Point mutations in a minibinder against a bacterial DUF86 protein

The target was a bacterial DUF86 domain-containing protein, or possibly one domain of it: MELTEKLKHLEENINILRQIKQSVTLDELKVNKRYEWEVRYGLLESIQVVIDIACKLSSQYNLGNPKNYKACVKLLQEHGYLSNTVAENVIGMVGLRNLLVHEYIEIDEEKLYHFLDRLDDFISFALEMKDHL

The starting design was a helical minibinder of 92 residues: MDKELLKLIEEFNQIIHDYVKAEDEEKPAILEKMEPVSEKIIDVLEKLGKKPEDIRYLKSSFKAIFDNEDDDDDIIHFWIWEARGALEKAAQ

A model of the two together, with the target as the first chain:
Amino acid sequence: MELTEKLKHLEENINILRQIKQSVTLDELKVNKRYEWEVRYGLLESIQVVIDIACKLSSQYNLGNPKNYKACVKLLQEHGYLSNTVAENVIGMVGLRNLLVHEYIEIDEEKLYHFLDRLDDFISFALEMKDHL
Amino acid sequence: MDKELLKLIEEFNQIIHDYVKAEDEEKPAILEKMEPVSEKIIDVLEKLGKKPEDIRYLKSSFKAIFDNEDDDDDIIHFWIWEARGALEKAAQ
């Protein structure tokens, strides 16, 4: 899949998550497992797309030999493809991915709901990557 | 934005940058530097009359960083990301 198509996919996912935040309250999220699944999967997929883009660009530009997802992002930051703030936030997204996959108890419905306030960070990543595609 | 708050946010952001670049052995000392800056940020936000619910959530987000210094590094980066977002909201 072309990187431009991956960025469009990311933006579409973020728009869906924004619609959920606008239409679903925290109380509704706590009692409706379907909304919880939508939010968890939407965030997980969106983070995976960010990681795929970051690691693909790091490889495409031959920036290094990253050992993990965080290293892909650090290479982009070090070589000026990502601003410090965006790279640091994306490294935080890698952490959230690990919690969503392995430690469901530590990311409850309240944290999921508040995390929908961070969707602009995904768009900031997309905007910065757009200049390099 | 208030001049004192802006300076503290810039200081906090520089400490995050230092943390992301640091070797694992250096990271505890960097978090020790971050904690007093986070406390000053809270004091200034309260003095400026920012929304109490946003300040309360931000306090909780800062606490998650400092109470969990023994967590995996990836998880600490997530707490830092949460706190940065909460700070942006509280500073509005």

The site was a largely helical surface where target G92, M93, G95, L96, L99, F115 and F122 formed a nonpolar patch, bordered by charged residues such as K70, E88, K111 and R118. The binder laid its fourth helix across this patch, with further contacts from its first and third helices. All structures and binding outcomes here came from computation, not experiment. Each mutant was compared with the working design, the best so far, and replaced it only by ranking better.

1. H17S changed a histidine in the binder's first helix that lay against target N84 and hydrogen-bonded to target E88. The mutant ranked about level with the starting design and was not kept. The shorter serine only grazed target E88, which suggested that the histidine's contacts brought little net benefit in this setting.

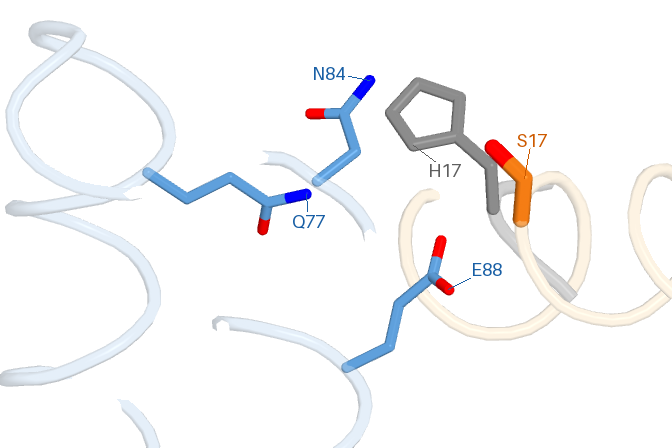
H17S near target Q77, N84 and E88, with the old side chain in gray, the new one in orange and the target's residues in blue. Throughout, dashed lines are the polar contacts of just the one model drawn; the text goes by what most predictions agree on, which may be fewer bonds.

2. E11Q removed a negative charge from the first helix, at a position with no lasting contact with the target. Predicted binding was essentially unchanged. The glutamine also stayed clear of the target, and although binder W79 picked up a contact with target I105, the mutation offered no reason to replace the working design.

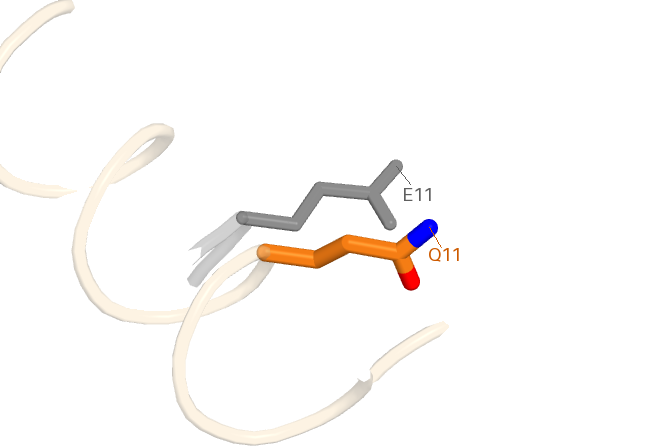
E11Q, with no target residue close enough to be drawn.

3. D71G replaced an aspartate in the loop before the fourth helix, also without a regular partner on the target. This mutation was predicted to boost binding and entered the working design. Glycine made no contact itself, but binder D74 now packed against target K70, while binder E82 formed a salt bridge and the G85 backbone a hydrogen bond with target R118. Binder K27 no longer sat near the like charge of target K70, though F78 and W81 gave up some packing. Glycine allows backbone angles that other residues resist, so the loop may have let the helix settle more favorably.

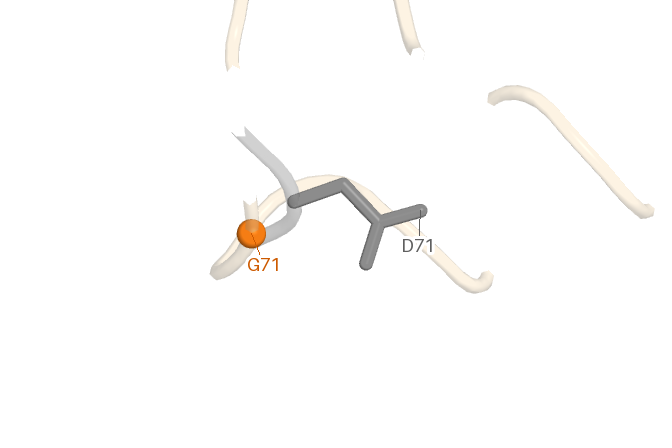
D71G, with no target residue near enough to appear.

4. W79E exchanged a fourth-helix tryptophan, which rested on target L99, K111 and F115, for an acid. The score hardly distinguished the mutant from the working design, which was retained. The glutamate gave up the ring's packing but formed a salt bridge with target K111. At this boundary between nonpolar and charged surface, one kind of contact apparently compensated for the other.

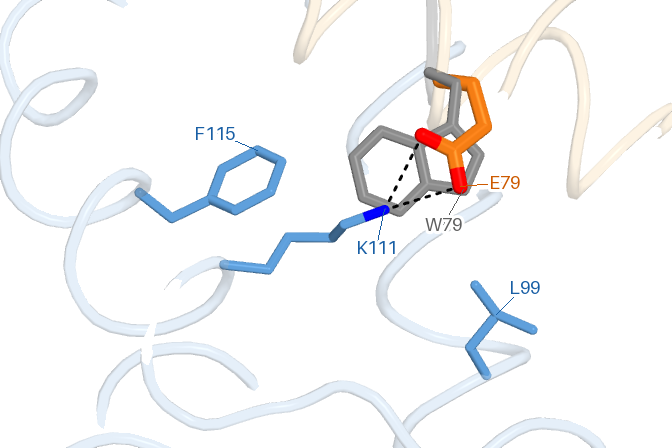
W79E beside target L99, K111 and F115.

5. E82L altered a fourth-helix glutamate that lay against target F115 and paired with target R118. The mutant was inferior by the score. Leucine packed against target K111 and F115, and target R118 paired with binder E88 instead. A purely nonpolar side chain was probably a poor neighbor for the two basic target residues, whose charged ends favor polar partners or water.

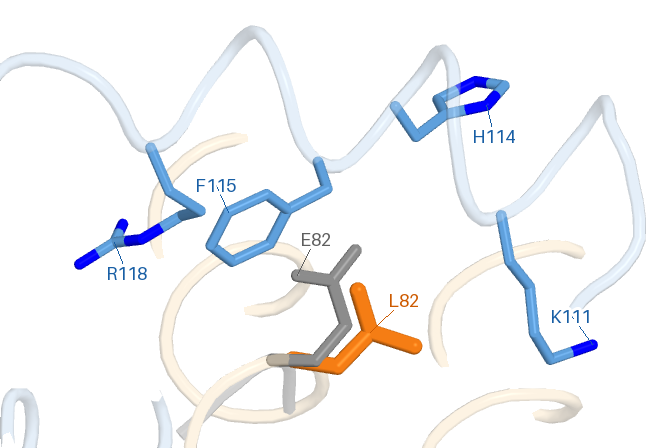
E82L among target K111, H114, F115 and R118.

6. E82N put a shorter, neutral amide in place of the same glutamate, the partner of target F115 and R118. It ranked neither better nor worse, and E82 stayed. Asparagine kept the contact with F115 but made no salt bridge. The bridge therefore seemed dispensable, and the leucine's penalty more likely reflected lost polarity than lost charge.

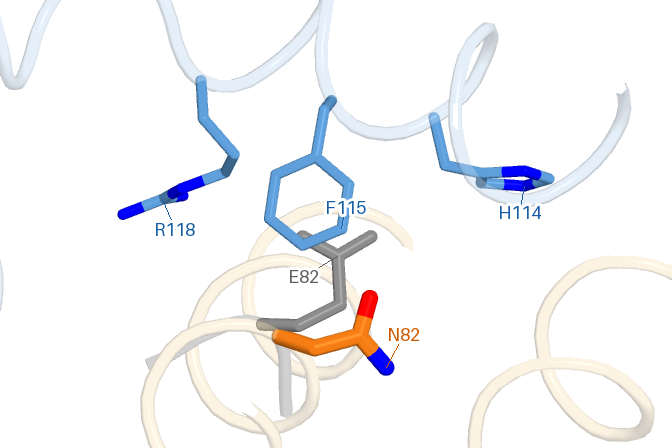
E82N with target H114, F115 and R118.

7. R84A truncated an arginine of the fourth helix that formed a salt bridge with target E88. The mutation was predicted to diminish binding. Alanine could not reach that acid and merely brushed target R118, while the links from binder E82 and G85 to R118 disappeared. The long, positive side chain had probably helped hold this part of the helix in place.

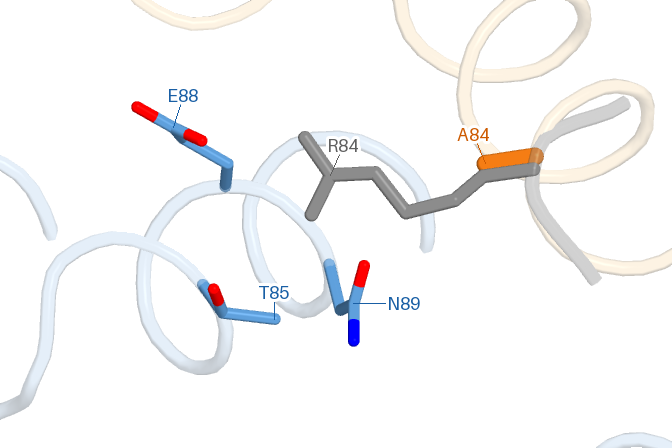
R84A facing target T85, E88 and N89.

8. D74Q changed an aspartate near the start of the fourth helix that packed against target K70, formed a salt bridge with it and hydrogen-bonded to target N98. The mutant ranked worse. Glutamine made neither polar interaction and had only glancing contact with target V94, G95 and N98. A short carboxylate apparently served both partners in a way that the longer, uncharged amide could not.

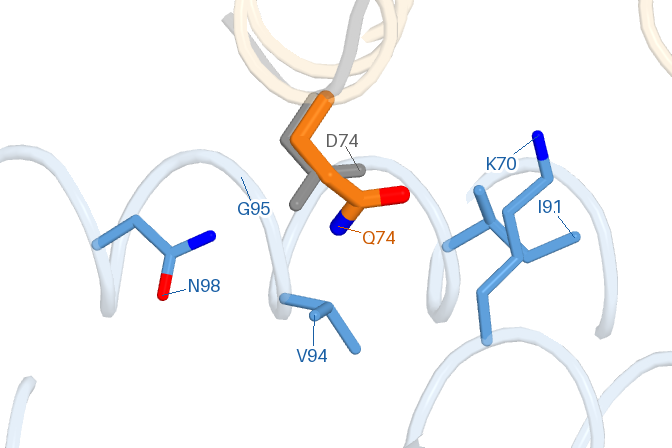
D74Q near target K70, I91, V94, G95 and N98.

9. R84Y placed an aromatic ring where the binder's arginine paired with target E88. By the score, this mutant was far inferior to the working design. Like alanine, tyrosine lost the salt bridge and made only faint contact with target R118. Bulk evidently could not stand in for positive charge, and the rigid ring may have been hard to accommodate, although the contacts did not clearly explain the larger penalty.

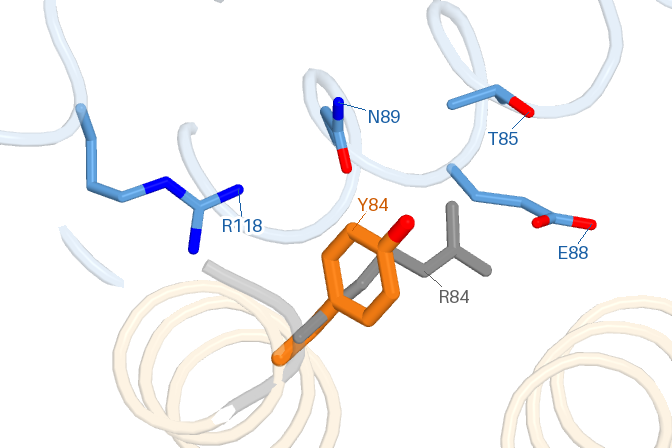
R84Y with target T85, E88, N89 and R118.

10. H77R replaced a fourth-helix histidine that sat against target I91. A large drop in binding was predicted. Arginine still touched I91 but brought its positive charge close to target K74, and binder D74 lost both its packing and its salt bridge with target K70. Repulsion from this lysine-bearing edge of the site was the likely cause, since histidine is usually uncharged and had supplied the packing without that cost.

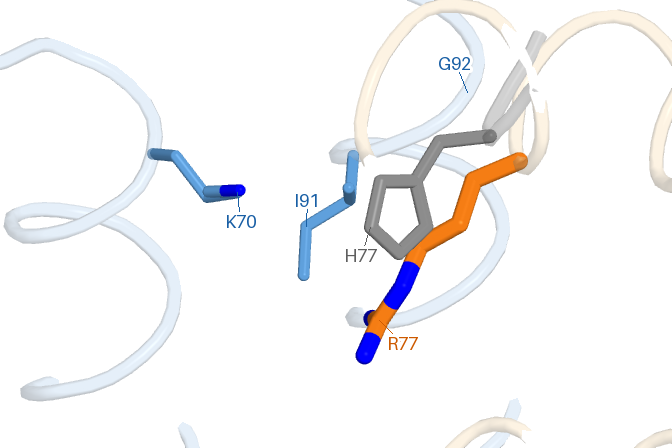
H77R near target K70, I91 and G92.

11. E82D shortened by one carbon the binder acid that contacted target F115 and R118. The mutant ranked on a par with the working design and was set aside. Aspartate packed against target K111 and F115 and made its salt bridge with K111 instead of R118. With a basic residue on either side, the position seemed able to use an acid of either length.

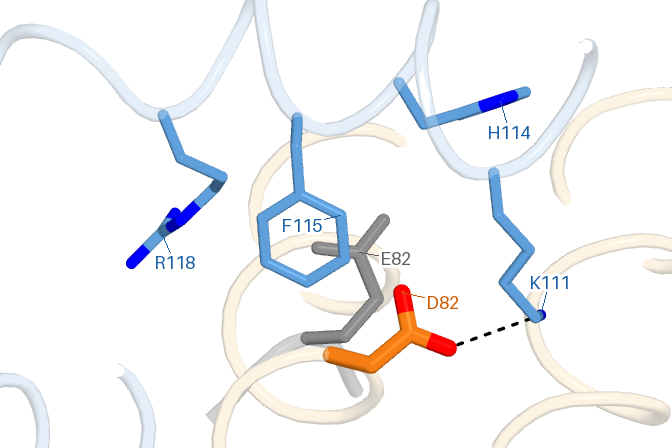
E82D among target K111, H114, F115 and R118.

12. W81E substituted an acid for the fourth-helix tryptophan that lay against target N89, G92, M93, L96, R118, D121 and F122 and hydrogen-bonded to D121. The mutant ranked far worse. Glutamate lost the nonpolar contacts and sat against the like-charged target E88, with a backbone hydrogen bond to target R118 as scant compensation. Tryptophan had probably been an anchor, its broad ring covering the hollow at target G92 while its ring NH could satisfy an acid.

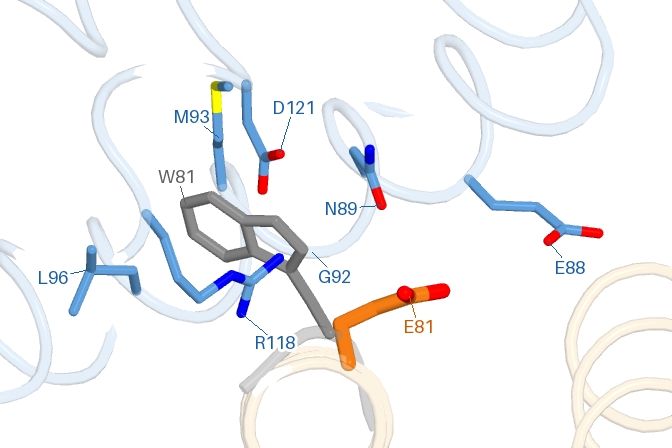
W81E with target E88, N89, G92, M93, L96, R118 and D121.

13. H17S was tested again, now alongside D71G, with the histidine still touching target N84 and hydrogen-bonded to target E88. This time the mutant was superior by the score and became the working design. Serine again made only marginal contact with target E88, and the backbone bond from binder G85 to target R118 was lost, so the contacts did not account for the gain. The difference from the first mutant could have reflected the altered loop or variation between predictions.

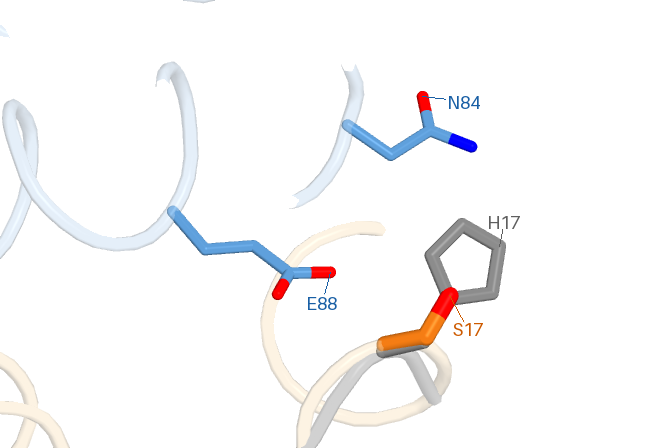
H17S beside target N84 and E88.

14. Y57I changed a tyrosine in the binder's third helix that leaned on target H114. Binding was predicted to diminish. Isoleucine still packed against H114, and no other contact changed, leaving the result without a clear explanation. A flat ring with a polar tip may simply have suited the histidine better than a branched aliphatic group.

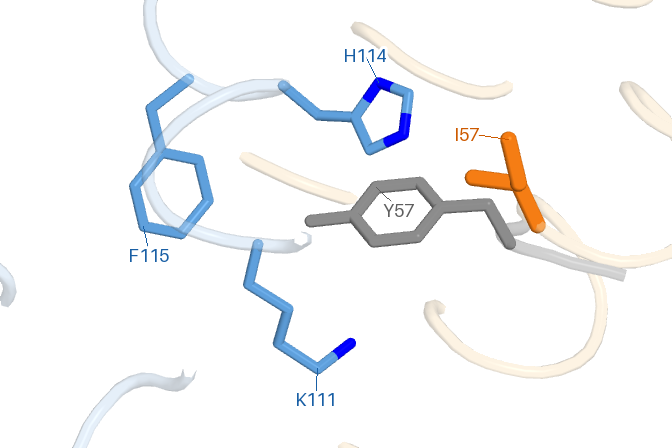
Y57I near target K111, H114 and F115.

15. K89Y replaced a lysine near the end of the fourth helix that formed a salt bridge with target D117. The mutant proved inferior by the score. Tyrosine found no lasting partner, and target R118 switched from binder E82 to binder E88. Giving up a charge pair at the rim, with no packing by the new ring in return, probably contributed to the loss.

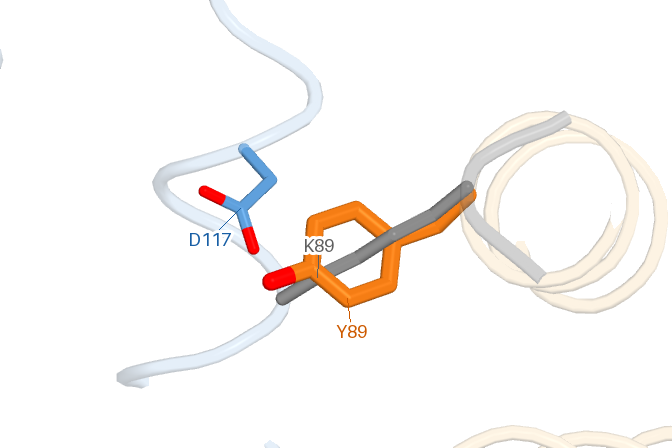
K89Y and target D117.

16. F78M exchanged a fourth-helix phenylalanine, seated on target G95, L96, L99 and F115, for a flexible nonpolar side chain. The mutant ranked better, and M78 joined G71 and S17 in the working design. Methionine touched the same target residues. Meanwhile, binder Y57 gained packing against target E110 and K111, and binder S60 hydrogen-bonded to K111, although the bridge from binder K89 to target D117 was lost. Methionine may have conformed to the patch more easily than a rigid ring, letting the third helix engage more fully.

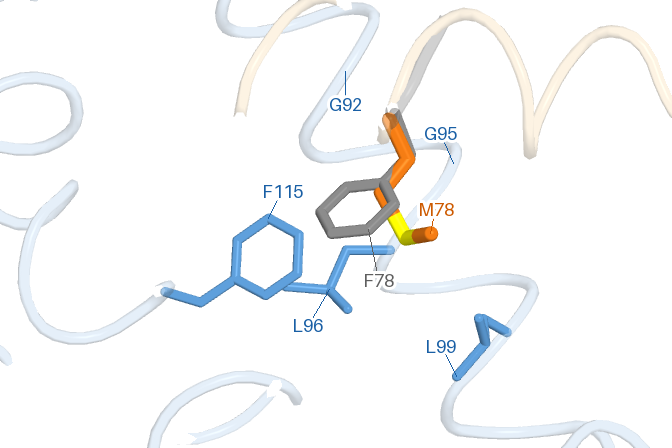
F78M against target G92, G95, L96, L99 and F115.

17. N13K added a positive charge to the first helix, where the asparagine had no persistent contact with the target. The mutation left predicted binding much as it was and was not adopted. Lysine likewise found no partner. A hydrogen bond between binder R84 and target N89 disappeared, apparently at little cost.

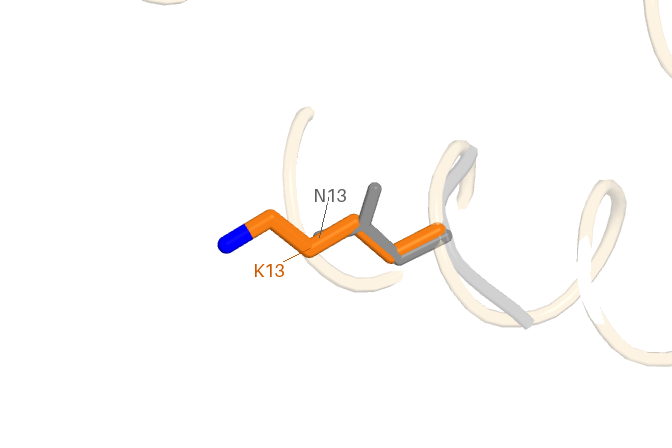
N13K, with no target residue within drawing distance.

18. E82K reversed the charge of the binder residue that rested on target F115 and paired with target R118. It was predicted to diminish binding sharply. Lysine packed against target K111 and F115, and binder Y57 lost its contacts with target E110 and K111. A positive charge between target K111 and R118 was presumably repelled. This fitted the whole series at position 82, in which acids and a neutral amide were tolerated, leucine was penalized and lysine was penalized heavily.

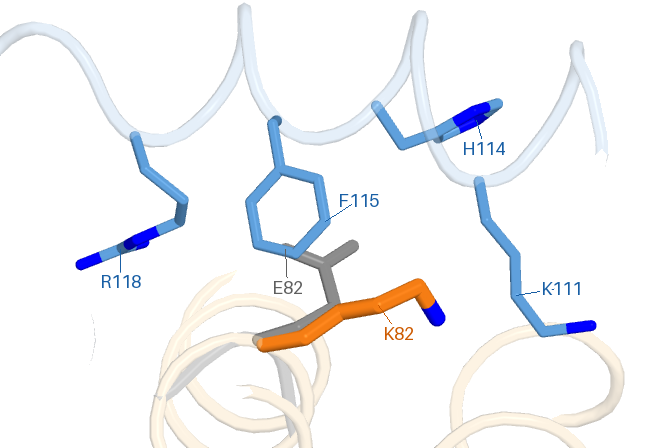
E82K among target K111, H114, F115 and R118.

19. W79I put a smaller nonpolar residue in place of the binder tryptophan, which by then lay against target I107, K111 and F115. The mutant ranked worse than the working design. Isoleucine made no sustained contact, and binder Y57 and S60 both lost their hold on target K111. Unlike the glutamate tried earlier, it offered no salt bridge to offset the missing ring, so the position seemed to need a side chain that could engage K111 by either packing or charge.

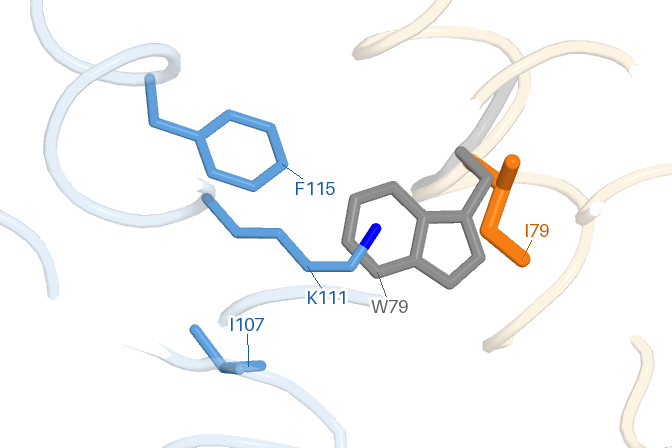
W79I near target I107, K111 and F115.

The best design overall was mutant 16, which carried H17S, D71G and F78M. It ranked far better than the starting design, and its interface was predicted with confidence.

Its sequence was: MDKELLKLIEEFNQIISDYVKAEDEEKPAILEKMEPVSEKIIDVLEKLGKKPEDIRYLKSSFKAIFDNEDGDDDIIHMWIWEARGALEKAAQ

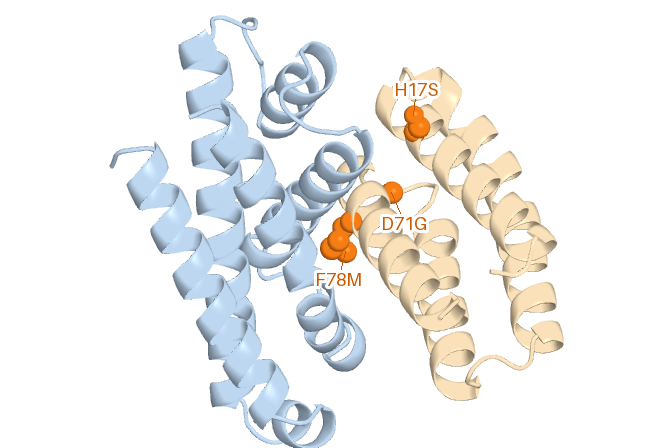
The whole final complex, with the target in pale blue, the binder in pale orange and the side chains that differ from the start as orange spheres.

For this target, the predictions favored a helix with a nonpolar center and charges matched to the surrounding rim. Tryptophan at binder position 81 covered the surface around target G92, M93, L96 and F122, and methionine at 78 suited target G95, L96, L99 and F115 better than phenylalanine did. At the rim, they favored aspartate at binder position 74 for target K70 and N98, histidine at 77 against target I91, and arginine at 84 for target E88. Near target K111 and R118, binder position 82 did best with an acid or a neutral amide, and 79 with tryptophan or glutamate.

Elsewhere on the binder, tyrosine was preferred to isoleucine at 57 and lysine to tyrosine at 89. Glycine at 71 helped without touching the target, and serine at 17 helped only when that glycine was present. The changes most strongly disfavored were an acid in place of W81, a positive charge at 77 or 82, and tyrosine in place of R84.